An exposed beta strand offers a binder backbone hydrogen bonds, but when its side chains mix acids, lysines and greasy groups, the binder must accommodate charge and hydrocarbon side by side. That was the problem posed by this site on a Bacillus DUF2188 domain-containing protein, and the binder was an antibody Fv.

Target sequence: MIKEYAVVPNKDENLWLVKLEDAAPAAQFGSRTAAVEEAEKMAKENKPSKVTVMDDNHEVIDEKLFQ

Starting Fv: VH: EVQLVESGGGLVQPGGSLRLSCAASGFTLSKYRMNWVRQAPGKGLEWVGEIKSKLNGGTTHYAESVKGRFTISRDDSKNSLYLQMNSLKTEDTAVYYCARDRSLNIADNDDDDAEQPWGQGTTVTVSS VL: DIVMTQTPLSLSVTPGQPASISCKSSQSLESAFGKTYLNWVLQKPGQSPQRLIYEVSNRASGVPDRFSGSGSGTDFTLKISRVEAEDVGVYYCMQNLRRLTFGQGTKLEIK

This is the structural model for those sequences.
């Protein structure tokens, strides 16, 4: 099984969250770019893994595999 | 050396079937998104379909013009990609290429250099 | 699908002179991870396509430094500083951010 990290928006607070699968948010950031950087860091440390990135509408716009 | 070699092309009548093969060497085919691309005589390049890497679910997607008639598959033990073509039409006449796409690996632009190869192509002619 | 539009569709160049090909995409080719997935592919007469440039500006292995790519977002350019006889063929821009799509191709000929 591959660990899945998701970068998702929190529209109510203008924040971007890093979530690990079904767990509570692991981190929050003021920008999507910062959240993606942290998600990549976590994913690199926990291979095999995947980062999935959403847009402001909670639609998946990108993904990256770490292996 | 990273290589892709297509085979299985030939002359077939409309409504017929043909199976193309793409043998990969020098890399693990299942780690990459792989594509079939075709080129009709005198025309540009046209995407036919893809199969995603094994880690990304190995799912397939197709151009609307071939959906329901063509099936992409992979045999990891033979490091080979296949295109099953059914209900062939004259407009399917083309040279068919397999092409390796990016691995989505974060390490890692280091393997994208010259390593998105295309095969030499195999010719399919659909004619009465 | 991301539509790729090339200009010009045909180019006739005197050997030793520069050439420039434009490619525009219907949407940004930048990934959420900061890379831009725009490629240039050359198909020489009678041959299969071969990649020249990946990620906008990186030359594939064995590609001479007279080939350079530039651009961002939706606007991209391939330049050949000095065209040689071996450069004849059809040049395609291609994006691999999502399912592959290609420009119409630019046929380069020697005058």
């Amino acid at each position: 099984m591959i660990k899945e990290y998701a970068v998702v928006p929190n529209k109510d607070e203008n924040l971007w969250l890093v979530k690990l699968e079904d767990a509570a948010p692991a981190a929050q950031f003021g920008s999507r770019t910062a959240a993606v950087e942290e998600a990549e860091k976590m994913a690199k440390e926990n291979k095999p893994s995947k980062v999935t990135v959403m847009d402001d509408n909670h639609e998946v716009i990108d993904e990256k595999l770490f292996q | 050396e990273v290589q892709l070699v297509e085979s299985g092309g030939g002359l077939v009548q409309p409504g017929g079937s043909l199976r193309l093969s793409c043998a990969a060497s020098g890399f693990t085919l299942s780690k990459y998104r792989m594509n079939w691309v075709r080129q009709a005589p005198g025309k540009g390049l046209e995407w036919v379909g893809e199969i995603k890497s094994k880690l990304n679910g190995g799912t397939t997607h197709y151009a609307e013009s071939v959906k329901g008639r063509f099936t992409i598959s992979r045999d990891d033990s033979k490091n080979s990609l296949y295109l099953q073509m059914n209900s062939l039409k004259t407009e399917d006449t083309a040279v068919y290429y397999c092409a390796r796409d990016r691995s989505l690996n974060i390490a890692d632009n280091d393997d994208d250099d010259a390593e998105q190869p295309w095969g030499q192509g195999t010719t399919v002619t659909v004619s009465s | 699908d991301i539509v790729m539009t090339q200009t010009p569709l045909s180019l006739s160049v005197t050997p030793g002179q520069p050439a420039s090909i434009s490619c525009k995409s219907s949407q940004s080719l930048e990934s959420a991870f900061g890379k831009t997935y725009l490629n240039w592919v050359l198909q020489k007469p009678g041959q299969s396509p071969q990649r020249l440039i990946y990620e906008v500006s990186n030359r594939a292995s064995g590609v001479p430094d007279r080939f350079s790519g530039s651009g961002s977002g939706t606007d991209f350019t391939l330049k050949i500083s000095r065209v040689e006889a071996e450069d004849v063929g059809v040049y395609y821009c291609m994006q691999n951010l999502r399912r592959l799509t290609f420009g119409q191709g630019t046929k380069l000929e020697i005058k």

All structures and binding effects here were computed, and none was tested experimentally. H: and L: mark the antibody's heavy and light chains, and target residues have no prefix. Numbering runs sequentially along each chain rather than following an antibody scheme. Each design was made from the best so far, called the reference, and compared with it.

The first design was H:N56->R/H:I106->F/L:S31->M/L:F33->K. H:N56 had hydrogen-bonded to K50 and E63, H:I106 had paired with the L65 backbone, and L:S31 had grazed D62. L:F33 had lain between helix and sheet, against V36, E40, V51, V53 and D62 through K64. The modelled interface deteriorated. No reliable pose emerged, and no single change could be blamed.

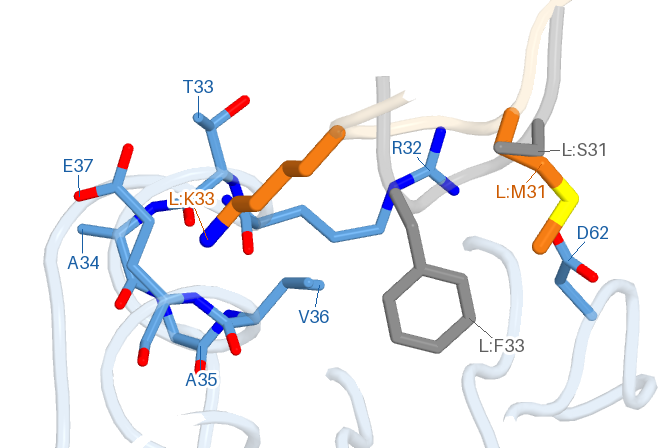
L:F33->K and L:S31->M near target R32, V36 and D62, with old side chains gray, new ones orange and target residues blue. These views use one predicted model apiece and draw its polar contacts as dashes; a bond that most other predictions lack is treated as absent in the text.

H:L104->Q/L:S31->F/L:L97->D/L:R98->Y replaced a CDR-H3 leucine that held L65 through packing and backbone pairing, plus light-chain residues that skimmed D62 or I61. The set was expected to reduce affinity. Its placement was uncertain, leaving the cause open.

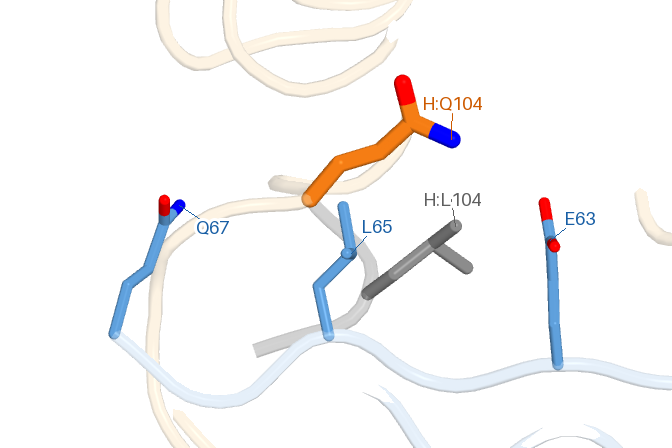
H:L104->Q beside target E63, L65 and Q67.

H:L104->Y/L:F33->H altered that same L65 partner and the ring lying on the target's valines. Again the modelled interface deteriorated, with no dependable pose. Histidine may be too polar for the valine patch, though the tyrosine could equally have been responsible.

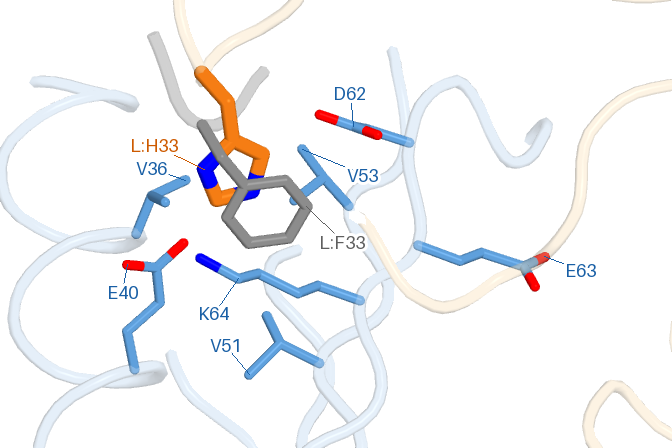
L:F33->H among target V36, E40, V51 and V53.

H:L104->I exchanged the leucine on L65 for its isomer. This was expected to enhance affinity, and the design became the reference. Isoleucine still leaned on L65, but the pose shifted: H:N105 now paired with the L65 backbone and rested against K64, while H:I106 gained packing on L65. H:L55 left L65 and Q67, and H:N56 lost its bond to K50. Branching close to the backbone favors extended conformations, which may have encouraged the new pairing.

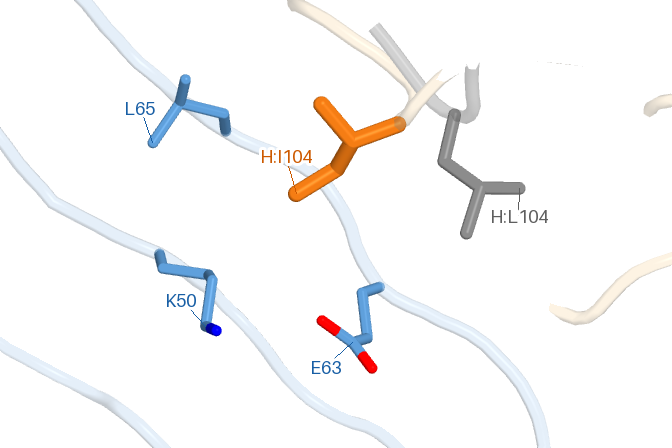
H:L104->I with target K50, E63 and L65.

H:N56->K put a positive charge on a CDR-H2 residue that rested against E63. The modelled interface deteriorated, even though lysine formed a salt bridge with E63. H:N105 lost its packing on K64, so the new ion pair may not have repaid the disturbance nearby.

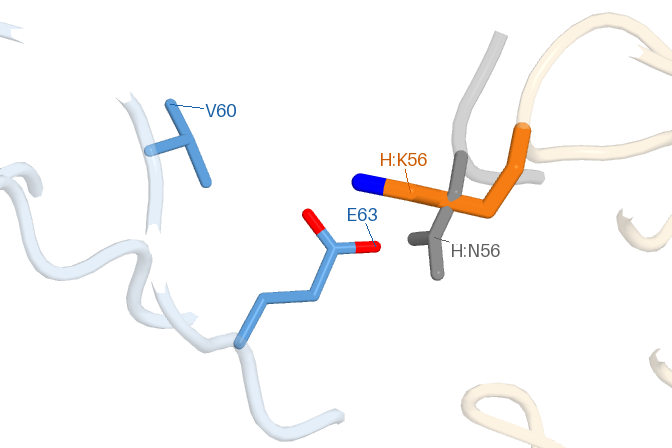
H:N56->K near target V60 and E63.

H:N105->R/L:A32->M changed the asparagine paired with L65 and a CDR-L1 alanine that sat against V53 and D62, its backbone bonded to the latter. A large reduction in affinity was expected. The complex could not be modelled confidently, but crowding by either longer side chain was plausible.

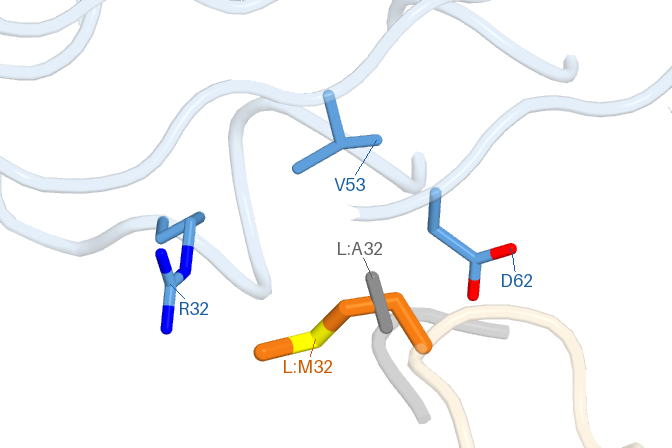
L:A32->M with target R32, V53 and D62.

H:A107->L enlarged a residue that touched F66 and shared a backbone hydrogen bond with L65. The modelled interface deteriorated sharply, leaving no trustworthy pose. With the backbones so close, there may have been little room beyond a methyl group.

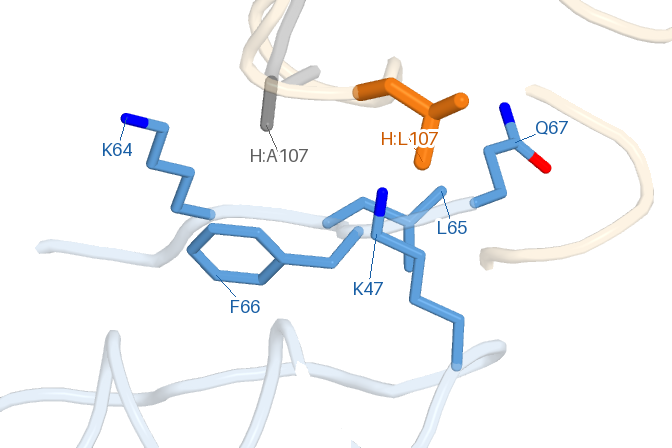
H:A107->L near target K47, L65 and F66.

H:N105->I made the residue lying against K64 and paired with L65 hydrophobic. It was expected to reduce affinity greatly. No reliable contacts were available to explain why.

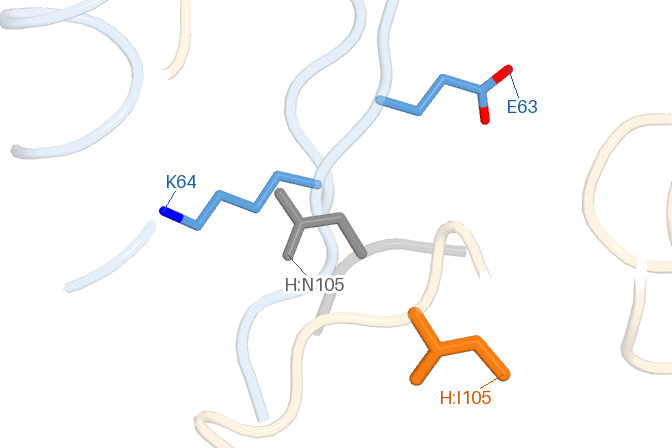
H:N105->I beside target E63 and K64.

In H:I104->L/H:I106->V/H:D108->V/L:R98->K, both isoleucines had contacted L65, with H:I106 also reaching Q67. H:D108 had brushed K47, and L:R98 had brushed D55 and I61. The modelled interface deteriorated severely, and its geometry was unresolved. Undoing the earlier gain at H:104 may have contributed.

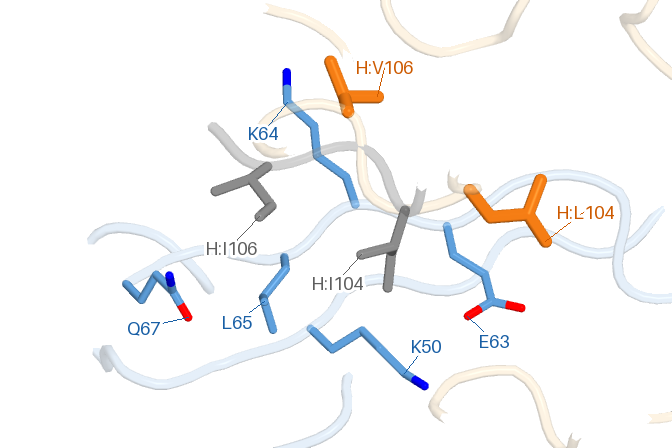
H:I106->V and H:I104->L along target E63, K64, L65 and Q67.

H:N105->F brought an aromatic ring to the position contacting K64 and the L65 backbone. This too was expected to reduce affinity substantially. Without a credible pose, the effect of bulk could not be separated from that of losing the amide.

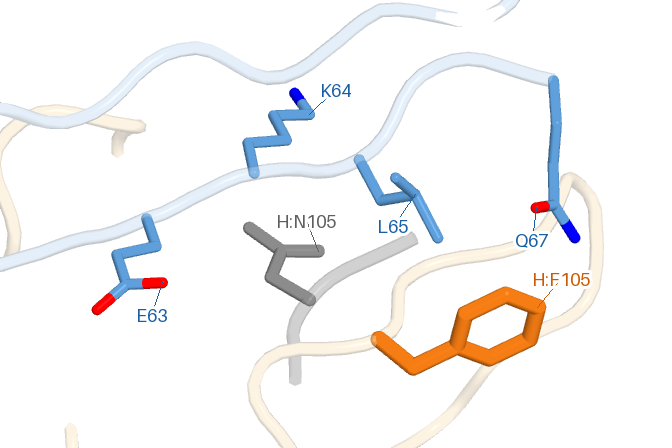
H:N105->F with target E63, K64 and L65.

H:L29->F/H:S103->H/H:N105->I/L:Y37->R combined replacement of that asparagine with changes to three residues lacking steady target contacts. The modelled interface improved, and all four changes entered the reference. H:I105 kept the K64 packing and L65 pairing, L:R37 grazed D62, and H:F29 and H:H103 made no lasting contact. L:R98 gained a salt bridge to E59, while packing was lost between H:I106 and L65 and between L:A32 and D62. Since H:N105->I alone had fared badly, its effect apparently depended on its companions, perhaps through loop shape.

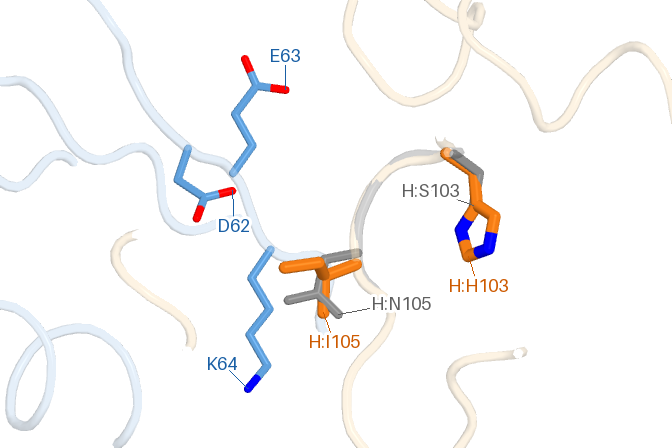
H:N105->I and H:S103->H near target D62, E63 and K64.

H:R102->M/L:R37->H removed two arginines at the fringe of D62. The pair was expected to reduce affinity. Neither replacement held a steady contact. H:R33 gained a salt bridge to E63, but the bonds from H:I105 to L65, L:S31 to D62 and L:R98 to D55 disappeared. Positive charge near this acidic stretch may have mattered more than the faint contacts suggested.

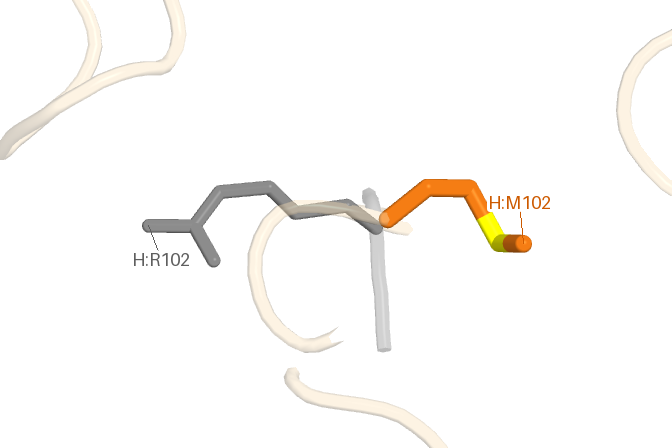
H:R102->M, with no target residue close enough to be drawn.

H:A107->V made a modest enlargement of the alanine beside F66 and the L65 backbone. The modelled interface deteriorated. In a shifted pose, valine only skimmed Q67, and neither it nor H:I105 paired with L65. Together with the leucine result, this suggested that strand pairing needed a small residue here.

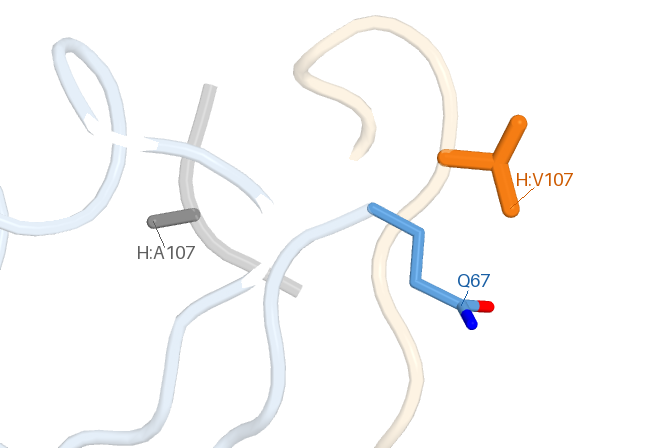
H:A107->V beside target Q67.

H:H103->S/H:I105->N restored two starting residues, replacing a histidine with no steady partner and the isoleucine on K64 and L65. The reversal was expected to reduce affinity. Asparagine made only glancing contact with L65 and Q67, and H:A107 also lost its backbone bond. At least one of the replaced residues therefore seemed to support the pairing in this background.

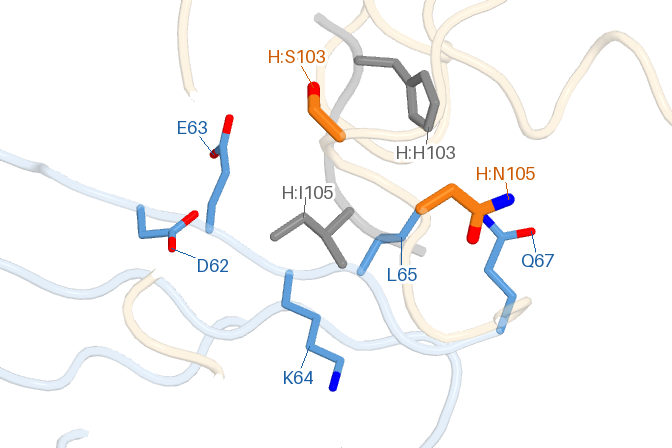
H:I105->N and H:H103->S along target D62 through L65 and Q67.

H:L55->Y/H:R102->H/H:I105->K/L:F33->Y altered light contacts from H:L55 to K50 and L65 and from H:R102 to D62, along with the isoleucine on K64 and the ring on the valine patch. The modelled interface deteriorated markedly, with no convincing pose. Lysine beside K64 or a hydroxyl among valines could have been costly, but neither was tested alone.

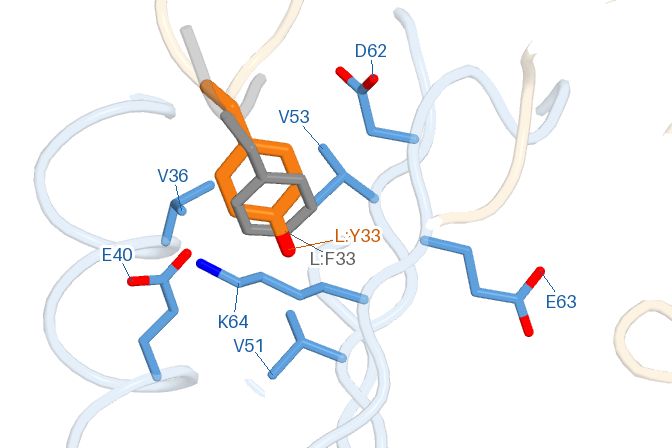
L:F33->Y among target V36, E40, V51 and V53.

H:S53->M/L:L100->F enlarged residues in CDR-H2 and CDR-L3, neither of which had consistently touched the target. The changes were expected to enhance affinity, and both joined the reference. Methionine lay against E63, while phenylalanine still lacked a steady contact. Salt bridges formed from H:R33 to E63 and from H:K52 to E59. These plausibly outweighed the approach of H:E50 to the like-charged E59 and the loss of the L:S31 bond to D62, though neither change could be credited alone.

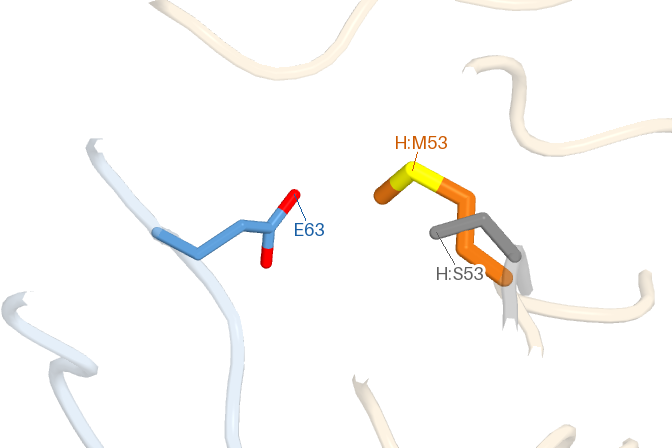
H:S53->M next to target E63.

H:K52->D reversed the charge of the lysine that bridged to E59 and hydrogen-bonded to the V60 backbone. A steep deterioration of the modelled interface followed. Aspartate sat near E63, on which H:M53 and H:N56 no longer packed. Repulsion from the acidic strand was the likely reason.

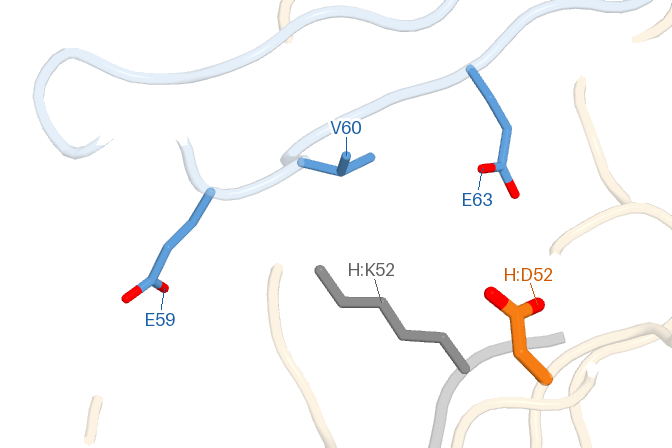
H:K52->D with target E59, V60 and E63.

The best design overall thus carried H:L29->F/H:S53->M/H:S103->H/H:L104->I/H:N105->I/L:Y37->R/L:L100->F. Together these were expected to enhance affinity greatly over the start, although confidence in the modelled interface was only moderate.

Final Fv: VH: EVQLVESGGGLVQPGGSLRLSCAASGFTFSKYRMNWVRQAPGKGLEWVGEIKMKLNGGTTHYAESVKGRFTISRDDSKNSLYLQMNSLKTEDTAVYYCARDRHIIIADNDDDDAEQPWGQGTTVTVSS VL: DIVMTQTPLSLSVTPGQPASISCKSSQSLESAFGKTRLNWVLQKPGQSPQRLIYEVSNRASGVPDRFSGSGSGTDFTLKISRVEAEDVGVYYCMQNLRRFTFGQGTKLEIK

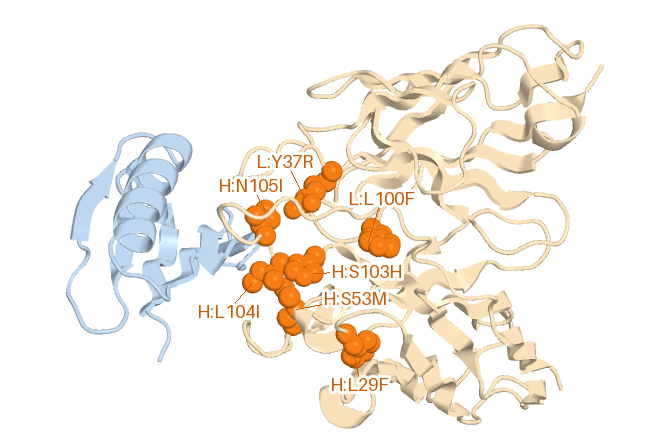
The whole final complex, with the target pale blue, the binder pale orange and side chains that differ from the start as orange spheres.

Against this target, the predictions favored a CDR-H3 running along K64 to Q67, with H:I105 and H:A107 bonded to the L65 backbone. Isoleucine was preferred over leucine at H:104, H:I106 covered L65 and Q67, and H:107 did best as a small alanine. Isoleucine at H:105 was favored only with its accompanying changes. On the light chain, the best models retained the small L:A32 against V53 and D62 and the nonpolar ring of L:F33 on V36, V51 and V53, though neither was varied alone.

Around the acidic D55, E59 and E63, the predictions favored positive partners at H:R33, H:K52, L:R98 and L:R99, with H:R102 reaching the I61 backbone and the neutral H:M53 and H:N56 lying against E63. They argued against an acid at H:52, extra bulk at H:107, and adding a salt bridge at the expense of neighboring packing, as lysine did at H:56.